Editing an antibody Fv against a Mesorhizobium OB-fold protein

The target is an OB-fold domain-containing protein from Mesorhizobium.

Target sequence: MQWVECSGNGRIYSYSVTRRGDPYAIAFVTLDEGPKMMTNIVDCPVDKIAIDQQVSVVFRDLEGVPTPMFRPSAAL

Starting Fv, numbered sequentially along each chain: VH: EVQLVQSGAEVKKPGESLRISCKGSGYTFTDYIITWVRQMPGKGLEWMGRIFTDDSDTNYSPSFQGHVTISADKSISTAYLQWSSLKASDTAMYYCARVLINSPFLIHYWGQGTLVTVSS VL: DIQMTQSPSSLSASVGDRVTITCRASQSGLSNVNWYQQKPGKAPKLLIYAFILLQSGVPSRFSGSGSGTDFTLTISSLQPEDFATYYCQQFDLPGTYTFGQGTKVEIK

Folding the sequences together gives this model.
Amino acid sequence: MQWVECSGNGRIYSYSVTRRGDPYAIAFVTLDEGPKMMTNIVDCPVDKIAIDQQVSVVFRDLEGVPTPMFRPSAAL
Amino acid sequence: EVQLVQSGAEVKKPGESLRISCKGSGYTFTDYIITWVRQMPGKGLEWMGRIFTDDSDTNYSPSFQGHVTISADKSISTAYLQWSSLKASDTAMYYCARVLINSPFLIHYWGQGTLVTVSS
Amino acid sequence: DIQMTQSPSSLSASVGDRVTITCRASQSGLSNVNWYQQKPGKAPKLLIYAFILLQSGVPSRFSGSGSGTDFTLTISSLQPEDFATYYCQQFDLPGTYTFGQGTKVEIK
Repeated sequence: MQWVECSGNGRIYSYSVTRRGDPYAIAFVTLDEGPKMMTNIVDCPVDKIAIDQQVSVVFRDLEGVPTPMFRPSAAL
Repeated sequence: EVQLVQSGAEVKKPGESLRISCKGSGYTFTDYIITWVRQMPGKGLEWMGRIFTDDSDTNYSPSFQGHVTISADKSISTAYLQWSSLKASDTAMYYCARVLINSPFLIHYWGQGTLVTVSS
Repeated sequence: DIQMTQSPSSLSASVGDRVTITCRASQSGLSNVNWYQQKPGKAPKLLIYAFILLQSGVPSRFSGSGSGTDFTLTISSLQPEDFATYYCQQFDLPGTYTFGQGTKVEIK
């Protein structure tokens, strides 16, 4: 599977929120195509993240590396 | 410029103690996990453990738990890997590397490695 | 515990050959696989992240793919500078990074 062939959509399978410093979320997202991916949930208050929430890919720069992250689909 | 500079090569005898260092520069040290990777001669990469440099929260691979100590001094942007009693099987190259605390998905910046030789 | 098994352990190939290295994960469904190149006496270098994404400056002859527990690094046309050992890496939530045992690529 390649990213150009993916819908870029999925659902949150599980997540963890860390509140040291600025809050952030690390999650496993089940892609619509089946695989799970560990990623960040972005563009969402950490207290509103939920299991089975629909999410869509957005690319964010990590140290010059464009990295797939996921945001709530309703924000589209 | 982002750099991780490790201390120099060491030649030691079994039973001796050792502390090697990894100094970060060119970035905010406390935004990153420091992780340590062992490579025995002719062998592959083995993850040893990591430290959150902001509060020194530390976790180890089960294979290394109790055999090494990982620590950090954030006032000088330095992480450490330490043995209280070296064994010949500790002969290896040791790399430090940084990983972003909130997005720990890849290892991009590595130290140059510290060769540790333990022989009678 | 995640285990990553690479095959082959080593290979020998000619310039221009297509080379395929496979990494098998012990647990299905995890797609966070990175690939590293290591040359003798040097630290590992990130080639591929998120199983298919090329790091900046990596030649397009390198590609990654994956399905289920099997992940593949391909070099479409082997060059002399590709002599190195290649490692896959997978990770789970936080603290455990697992490397494959490595594949040494030798140029004839």

All structures and binding outcomes described here come from computation, and none has been measured.

The first candidate makes the edits VL Y49F and VL I52L in the starting design, which is the parent until a better one replaces it. Predicted binding is about the same, and neither edit is kept. VL Tyr49 lies against target Val65 and Pro66 and hydrogen bonds to the Pro66 backbone. Phenylalanine lacks the hydroxyl for that bond, but rests on target Val65, Thr67 and Pro68. VL Leu52 meets target Gln2 and Trp3 as isoleucine does. The tyrosine hydroxyl appears dispensable, at least in this pairing.

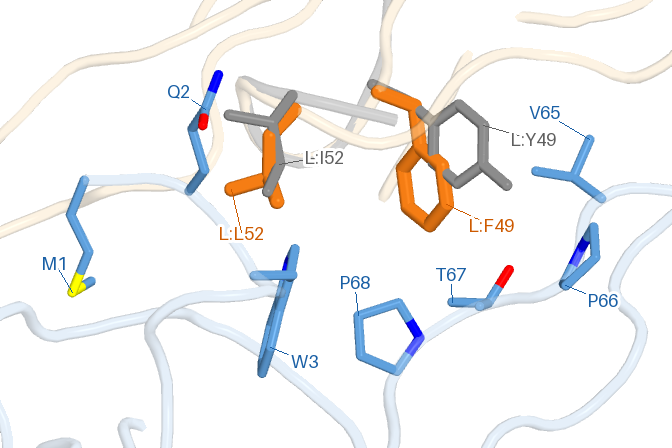
VL Y49F and VL I52L near target Gln2, Trp3 and Val65 to Pro68, with old side chains gray, new ones orange and target residues blue. These views use one predicted model apiece and draw its polar contacts as dashes; the text goes by what most predictions agree on, which may be fewer bonds.

The edit VL N32Y is predicted to impair binding and is dropped. VL Asn32 contacts target Met37 and Met38 and hydrogen bonds to the backbone of Met38. Tyrosine retains only the packing against Met38, and neighboring VL Ser31 loses its side-chain bond to the backbone of target Lys36. A small amide probably suits this exposed stretch of strand better than a large ring does.

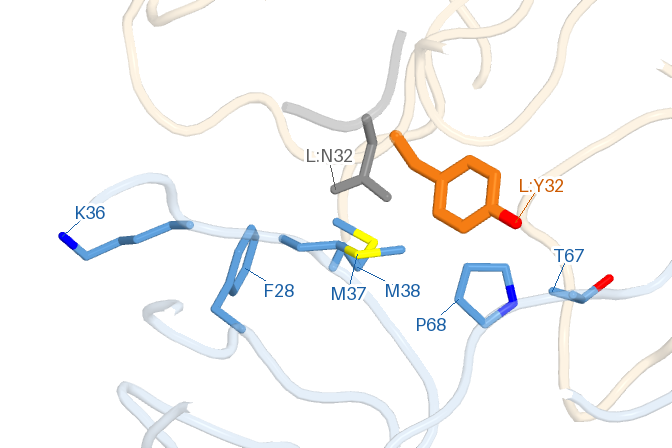
VL N32Y beside target Lys36, Met37 and Met38.

With VL L93D, predicted binding hardly moves, and the parent stays. The leucine covers target Phe28 and Met38, whereas aspartate only grazes Met38. Since a charged group can replace this nonpolar contact at no evident cost, the position seems peripheral.

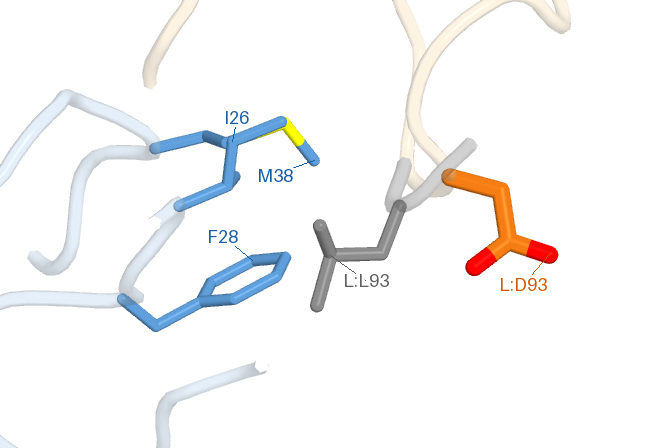
VL L93D with target Ile26, Phe28 and Met38.

The next candidate, VL N32V, is predicted to be harmful and is set aside. Valine still touches target Met37, but gives up both the packing and the backbone hydrogen bond at Met38. New contacts, from VL Tyr49 to target Thr67 and VL Leu53 to target Phe59, do not compensate. A large and a small replacement both lose the same bond, which suggests that the polar group of asparagine matters beyond its size.

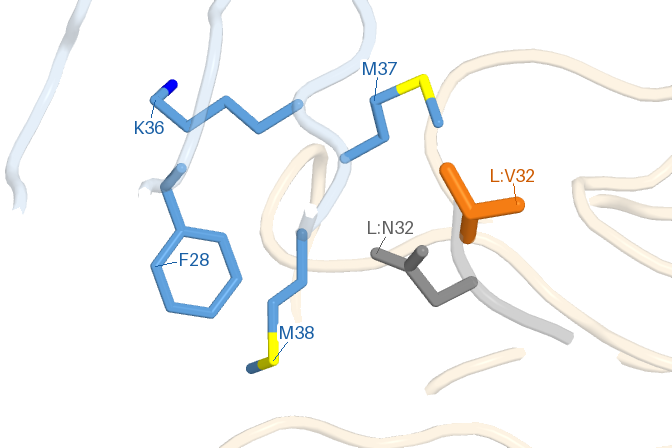
VL N32V facing target Phe28 and Lys36 to Met38.

Together, VH D57G and VL G29Y are predicted to impair binding, so neither is retained. VH Asp57 forms a salt bridge with target Arg20, and VL Gly29 makes a main-chain hydrogen bond with target Lys36. Neither replacement holds a lasting contact, and VH Ser103 also parts from target Leu62. The cost could come from the missing charge, from a loop shape that needs glycine, or from both.

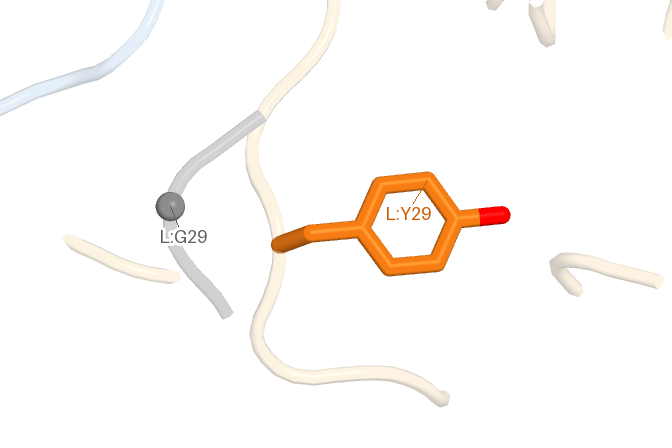
VL G29Y, with no target residue near enough to be drawn.

The pair VH F52W and VL F51I is predicted to be very harmful and is discarded. In the parent, VH Phe52 lies against target Arg20 and VL Phe51 just brushes target Met1. The edited Fv cannot be placed reliably on the target, so there are no new contacts to explain the result or to assign it to either edit.

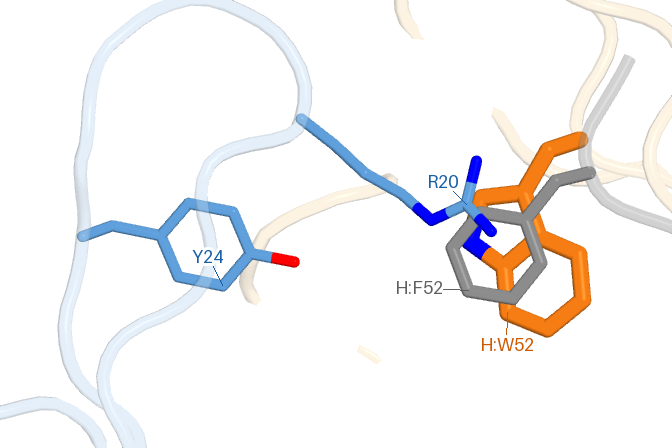
VH F52W near target Arg20 and Tyr24.

VH D55N is predicted to impair binding, and aspartate stays. The salt bridge from VH Asp55 to target Arg20 becomes a hydrogen bond from a neutral amide. Because the two side chains are nearly identical in shape, the comparison points to negative charge as the useful property beside this arginine.

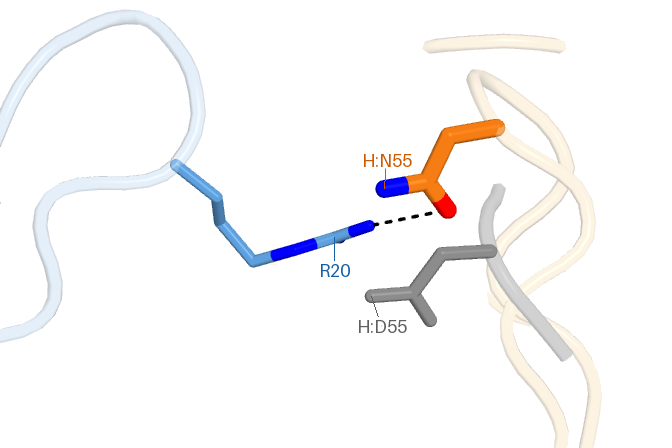
VH D55N next to target Arg20.

A large loss of predicted binding follows from VL Y49R, which is rejected. Arginine preserves the hydrogen bond to the backbone of target Pro66, but loses the packing on Val65 and Pro66. This complements the phenylalanine candidate, which keeps a ring, lacks the bond and fares about as well as its parent. The nonpolar patch apparently values the ring most, and may also tolerate a charge poorly.

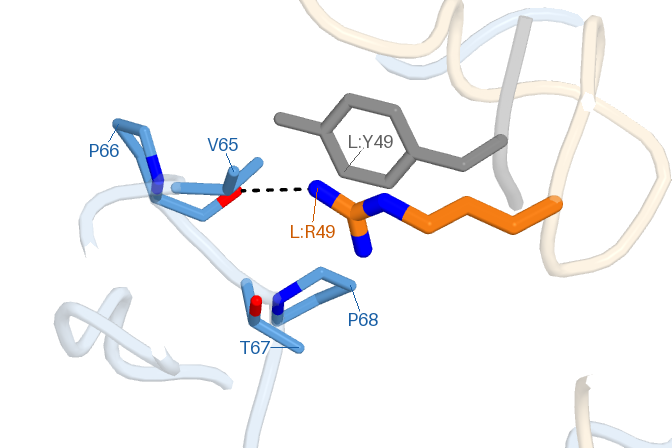
VL Y49R alongside target Val65, Pro66, Thr67 and Pro68.

VH H108L is predicted to improve binding. The histidine has no persistent contact with the target, whereas leucine packs against target Glu63 and Val65. VH Leu100 also gains contact with Glu63. The likely benefit is a broader nonpolar surface on the third VH loop, matched to the valine and the carbon portion of the glutamate. This candidate becomes the parent.

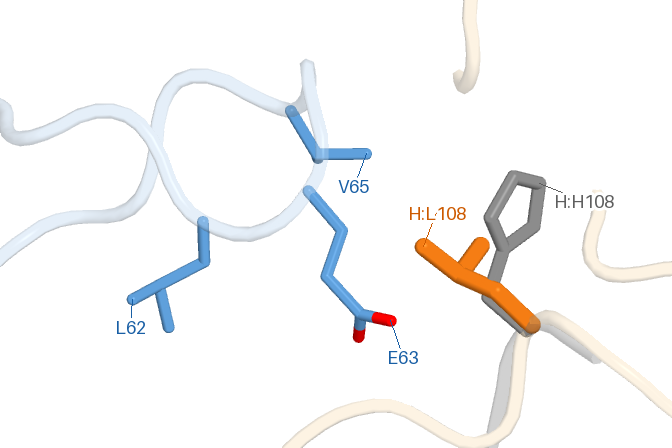
VH H108L with target Leu62, Glu63 and Val65.

On the new parent, VL L53A is predicted to be harmless, though it brings no gain and is not adopted. The leucine rests on target Pro68, while alanine only skims target Trp3. Elsewhere VH Leu106 picks up target Leu62, and VH Tyr32 loses its packing on target Glu63. A large side chain does not seem essential at VL position 53.

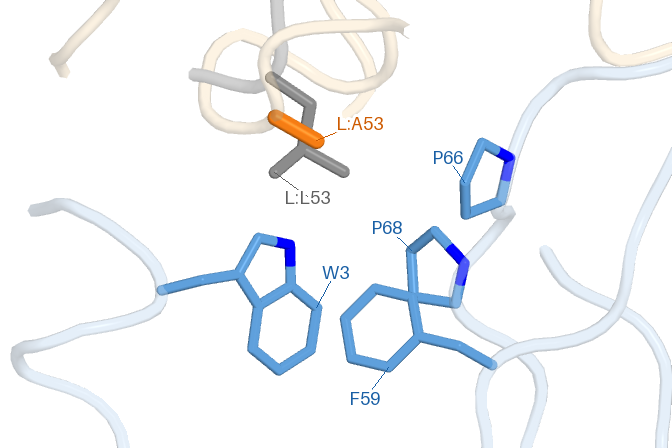
VL L53A among target Trp3, Phe59, Pro66 and Pro68.

The candidate carrying VH S103E is predicted to impair binding severely and goes no further. VH Ser103 hydrogen bonds to target Asn40 and touches target Leu62. Glutamate packs against Asn40, Leu62 and Met69 but lacks the bond. Among other shifts, VH Leu100 and VH Leu108 both lose target Glu63. A longer, charged side chain probably fits this partly nonpolar site badly and disturbs the loop, even though it touches more of the target.

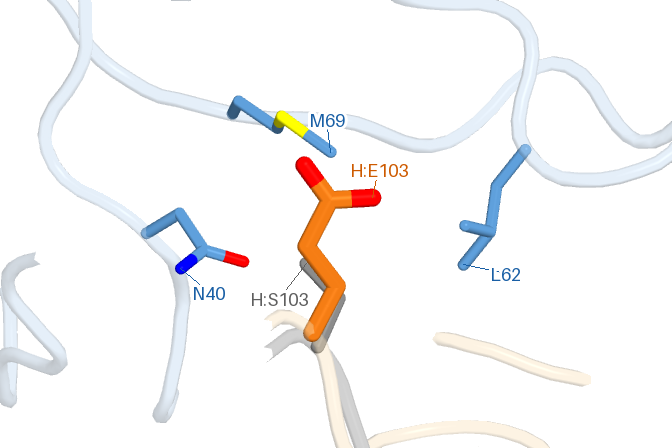
VH S103E beside target Asn40, Leu62 and Met69.

VH L100V leaves predicted binding essentially level, so leucine remains. Valine contacts the same target residues, Leu62 and Glu63, while VH Leu106 gains contact with the former and VH Tyr109 with the latter. The site appears to accept a shorter aliphatic group, perhaps because its neighbors adjust.

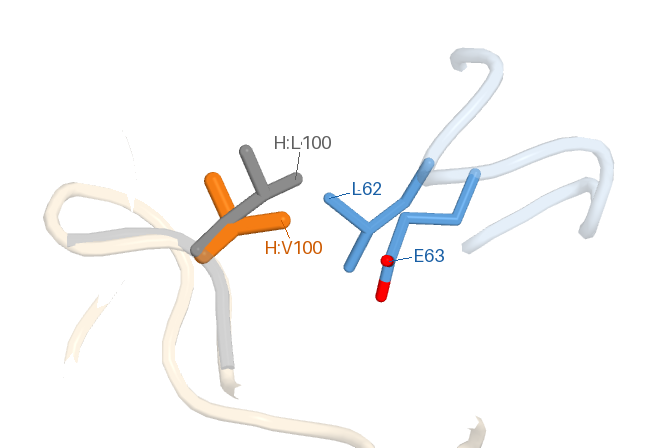
VH L100V against target Leu62 and Glu63.

The edit VH L106E is predicted to be strongly harmful and is not kept. Leucine lies on target Val65, but glutamate finds no stable partner. VH Leu100 and VH Leu108 lose target Glu63, and VH Ser103 loses target Leu62, while new contacts with target Tyr24 and Ile26 fail to make up the difference. Removing nonpolar surface and bringing an acid near Glu63 plausibly loosens this whole side of the loop.

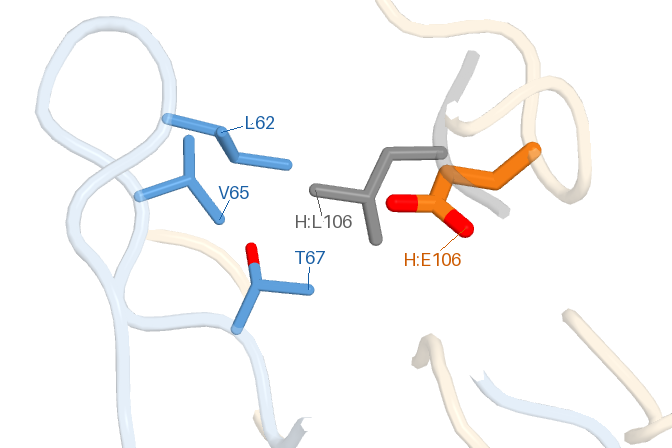
VH L106E near target Leu62, Val65 and Thr67.

Combining VH F52G with VL I52S is predicted to be helpful. Glycine gives up the contact of VH Phe52 with target Arg20. VL Ile52 has no steady partner in this parent, whereas serine meets target Gln2. Nearby, VL Phe51 packs against target Met1, VL Leu53 reaches target Phe59, and the backbone of VL Gly64 bonds to Gln2. Smaller side chains may let VL settle closer to the target's amino terminus, but neither edit is tested alone. Both pass into the new parent alongside VH H108L.

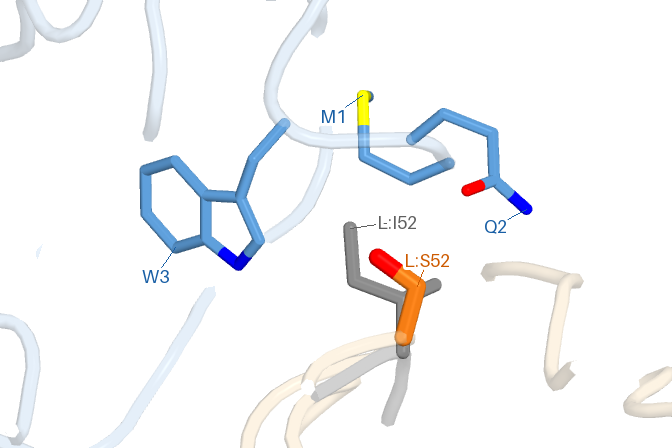
VL I52S with target Met1, Gln2 and Trp3.

The next candidate joins VH L100F to VL L30R and is predicted to impair binding, leaving the parent in place. Phenylalanine maintains the contacts with target Leu62 and Glu63. VL Leu30 spans target Phe28, Lys36 and Met37, of which arginine keeps only Phe28. Other binder residues gain packing on target Tyr24, Ile26 and Met38, but VH Ser103, Leu106 and Leu108 lose contacts along target Leu62 to Val65. Crowding by the ring or the poorer fit of arginine could be responsible.

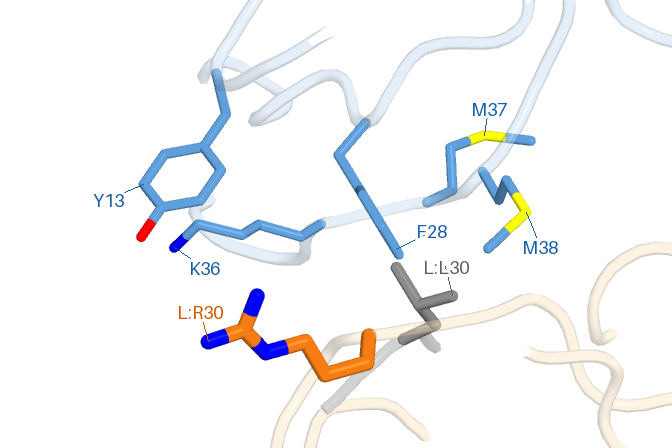
VL L30R near target Phe28, Lys36 and Met37.

VH L100M with VL Y49L is predicted to be harmful, and both are dropped. Methionine still meets target Leu62 and Glu63. VL Leu49 touches target Thr67 in place of Val65 and Pro66 and cannot make the tyrosine's hydrogen bond. VL Ala50 also loses target Pro68, and VL Phe51 loses target Met37. Loss of the ring is the likelier cause, given the earlier variants at VL position 49, although the paired edit leaves this uncertain.

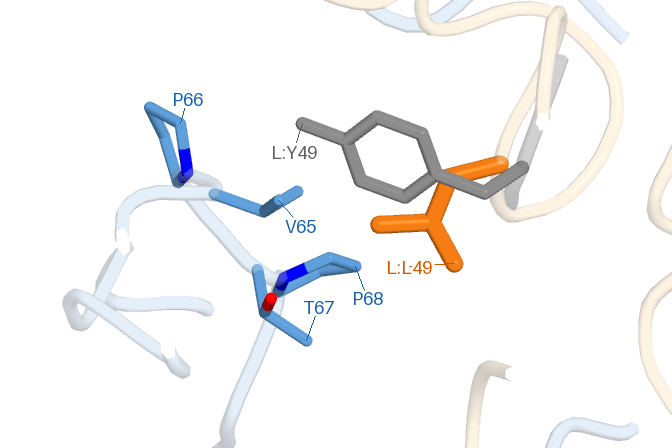
VL Y49L beside target Val65 to Pro68.

Predicted binding is impaired by VH S103V, so serine is retained. Valine preserves the contact with target Leu62 but has no hydroxyl to offer target Asn40. VH Phe105 also loses Asn40, and VH Leu100 and Leu106 lose target Glu63 and Val65 respectively, while VL adds some packing on target Met38. Taken with the glutamate result, this suggests a site suited to a small residue that can bond to Asn40.

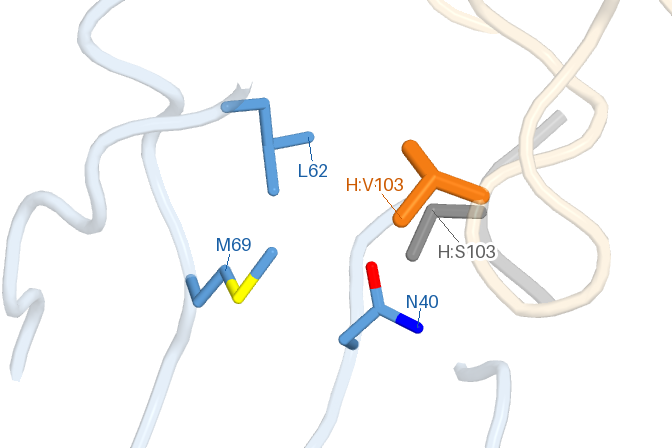
VH S103V with target Asn40, Leu62 and Met69.

The edits VH L100K and VH F105Y are together predicted to be harmless but no better, and are not carried forward. Lysine keeps target Leu62 and loses Glu63, forming no salt bridge despite the opposite charges. Tyrosine retains the phenylalanine's packing on target Met38, Thr39 and Asn40, and adds hydrogen bonds to the backbone of Thr39 and Asn40 and to the Asn40 side chain. The edits may offset each other, or the new bonds may only repay the cost of taking a hydroxyl out of water.

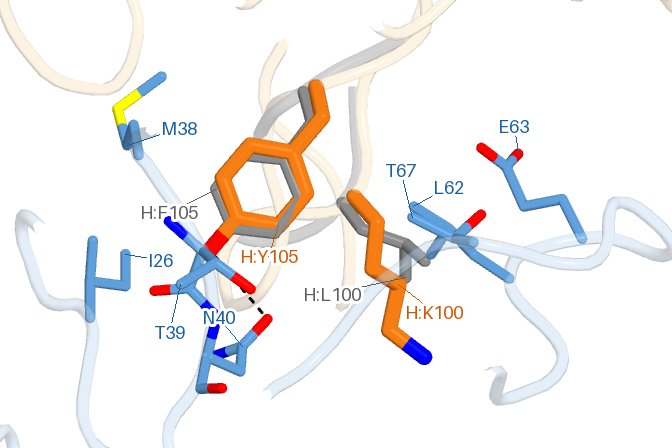
VH F105Y and VH L100K with target Met38, Thr39, Asn40, Leu62 and Glu63.

The best design overall carries VH F52G, VH H108L and VL I52S. It is predicted to bind far better than the starting Fv, and its interface is modelled with confidence.

Final Fv: VH: EVQLVQSGAEVKKPGESLRISCKGSGYTFTDYIITWVRQMPGKGLEWMGRIGTDDSDTNYSPSFQGHVTISADKSISTAYLQWSSLKASDTAMYYCARVLINSPFLILYWGQGTLVTVSS VL: DIQMTQSPSSLSASVGDRVTITCRASQSGLSNVNWYQQKPGKAPKLLIYAFSLLQSGVPSRFSGSGSGTDFTLTISSLQPEDFATYYCQQFDLPGTYTFGQGTKVEIK

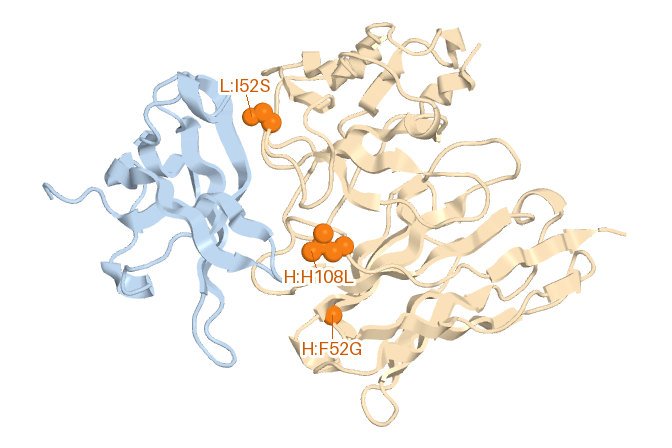
The final complex, with the target pale blue, the binder pale orange and side chains that differ from the start as orange spheres.

Against this target, the predictions favor nonpolar side chains along target Leu62 to Pro68. Leucine suits VH positions 106 and 108, and an aromatic ring suits VL position 49, where the hydroxyl seems optional. Along target Met38 to Asn40 they favor small, well-placed polar groups: VL Asn32 for the Met38 backbone and VH Ser103 for Asn40, with an aromatic residue at VH position 105 lying on the same strand. Target Arg20 is best met by negative charge, most clearly at VH Asp55. Small residues at position 52 of both chains are favored as a pair.

VL positions 53 and 93 and VH position 100 allow some latitude. The changes to avoid, by these predictions, are glutamate at VH position 103 or 106, arginine at VL position 49, loss of the charge at VH Asp55, and exchange of the hydrogen bonds of VL Asn32 or VH Ser103 for packing alone.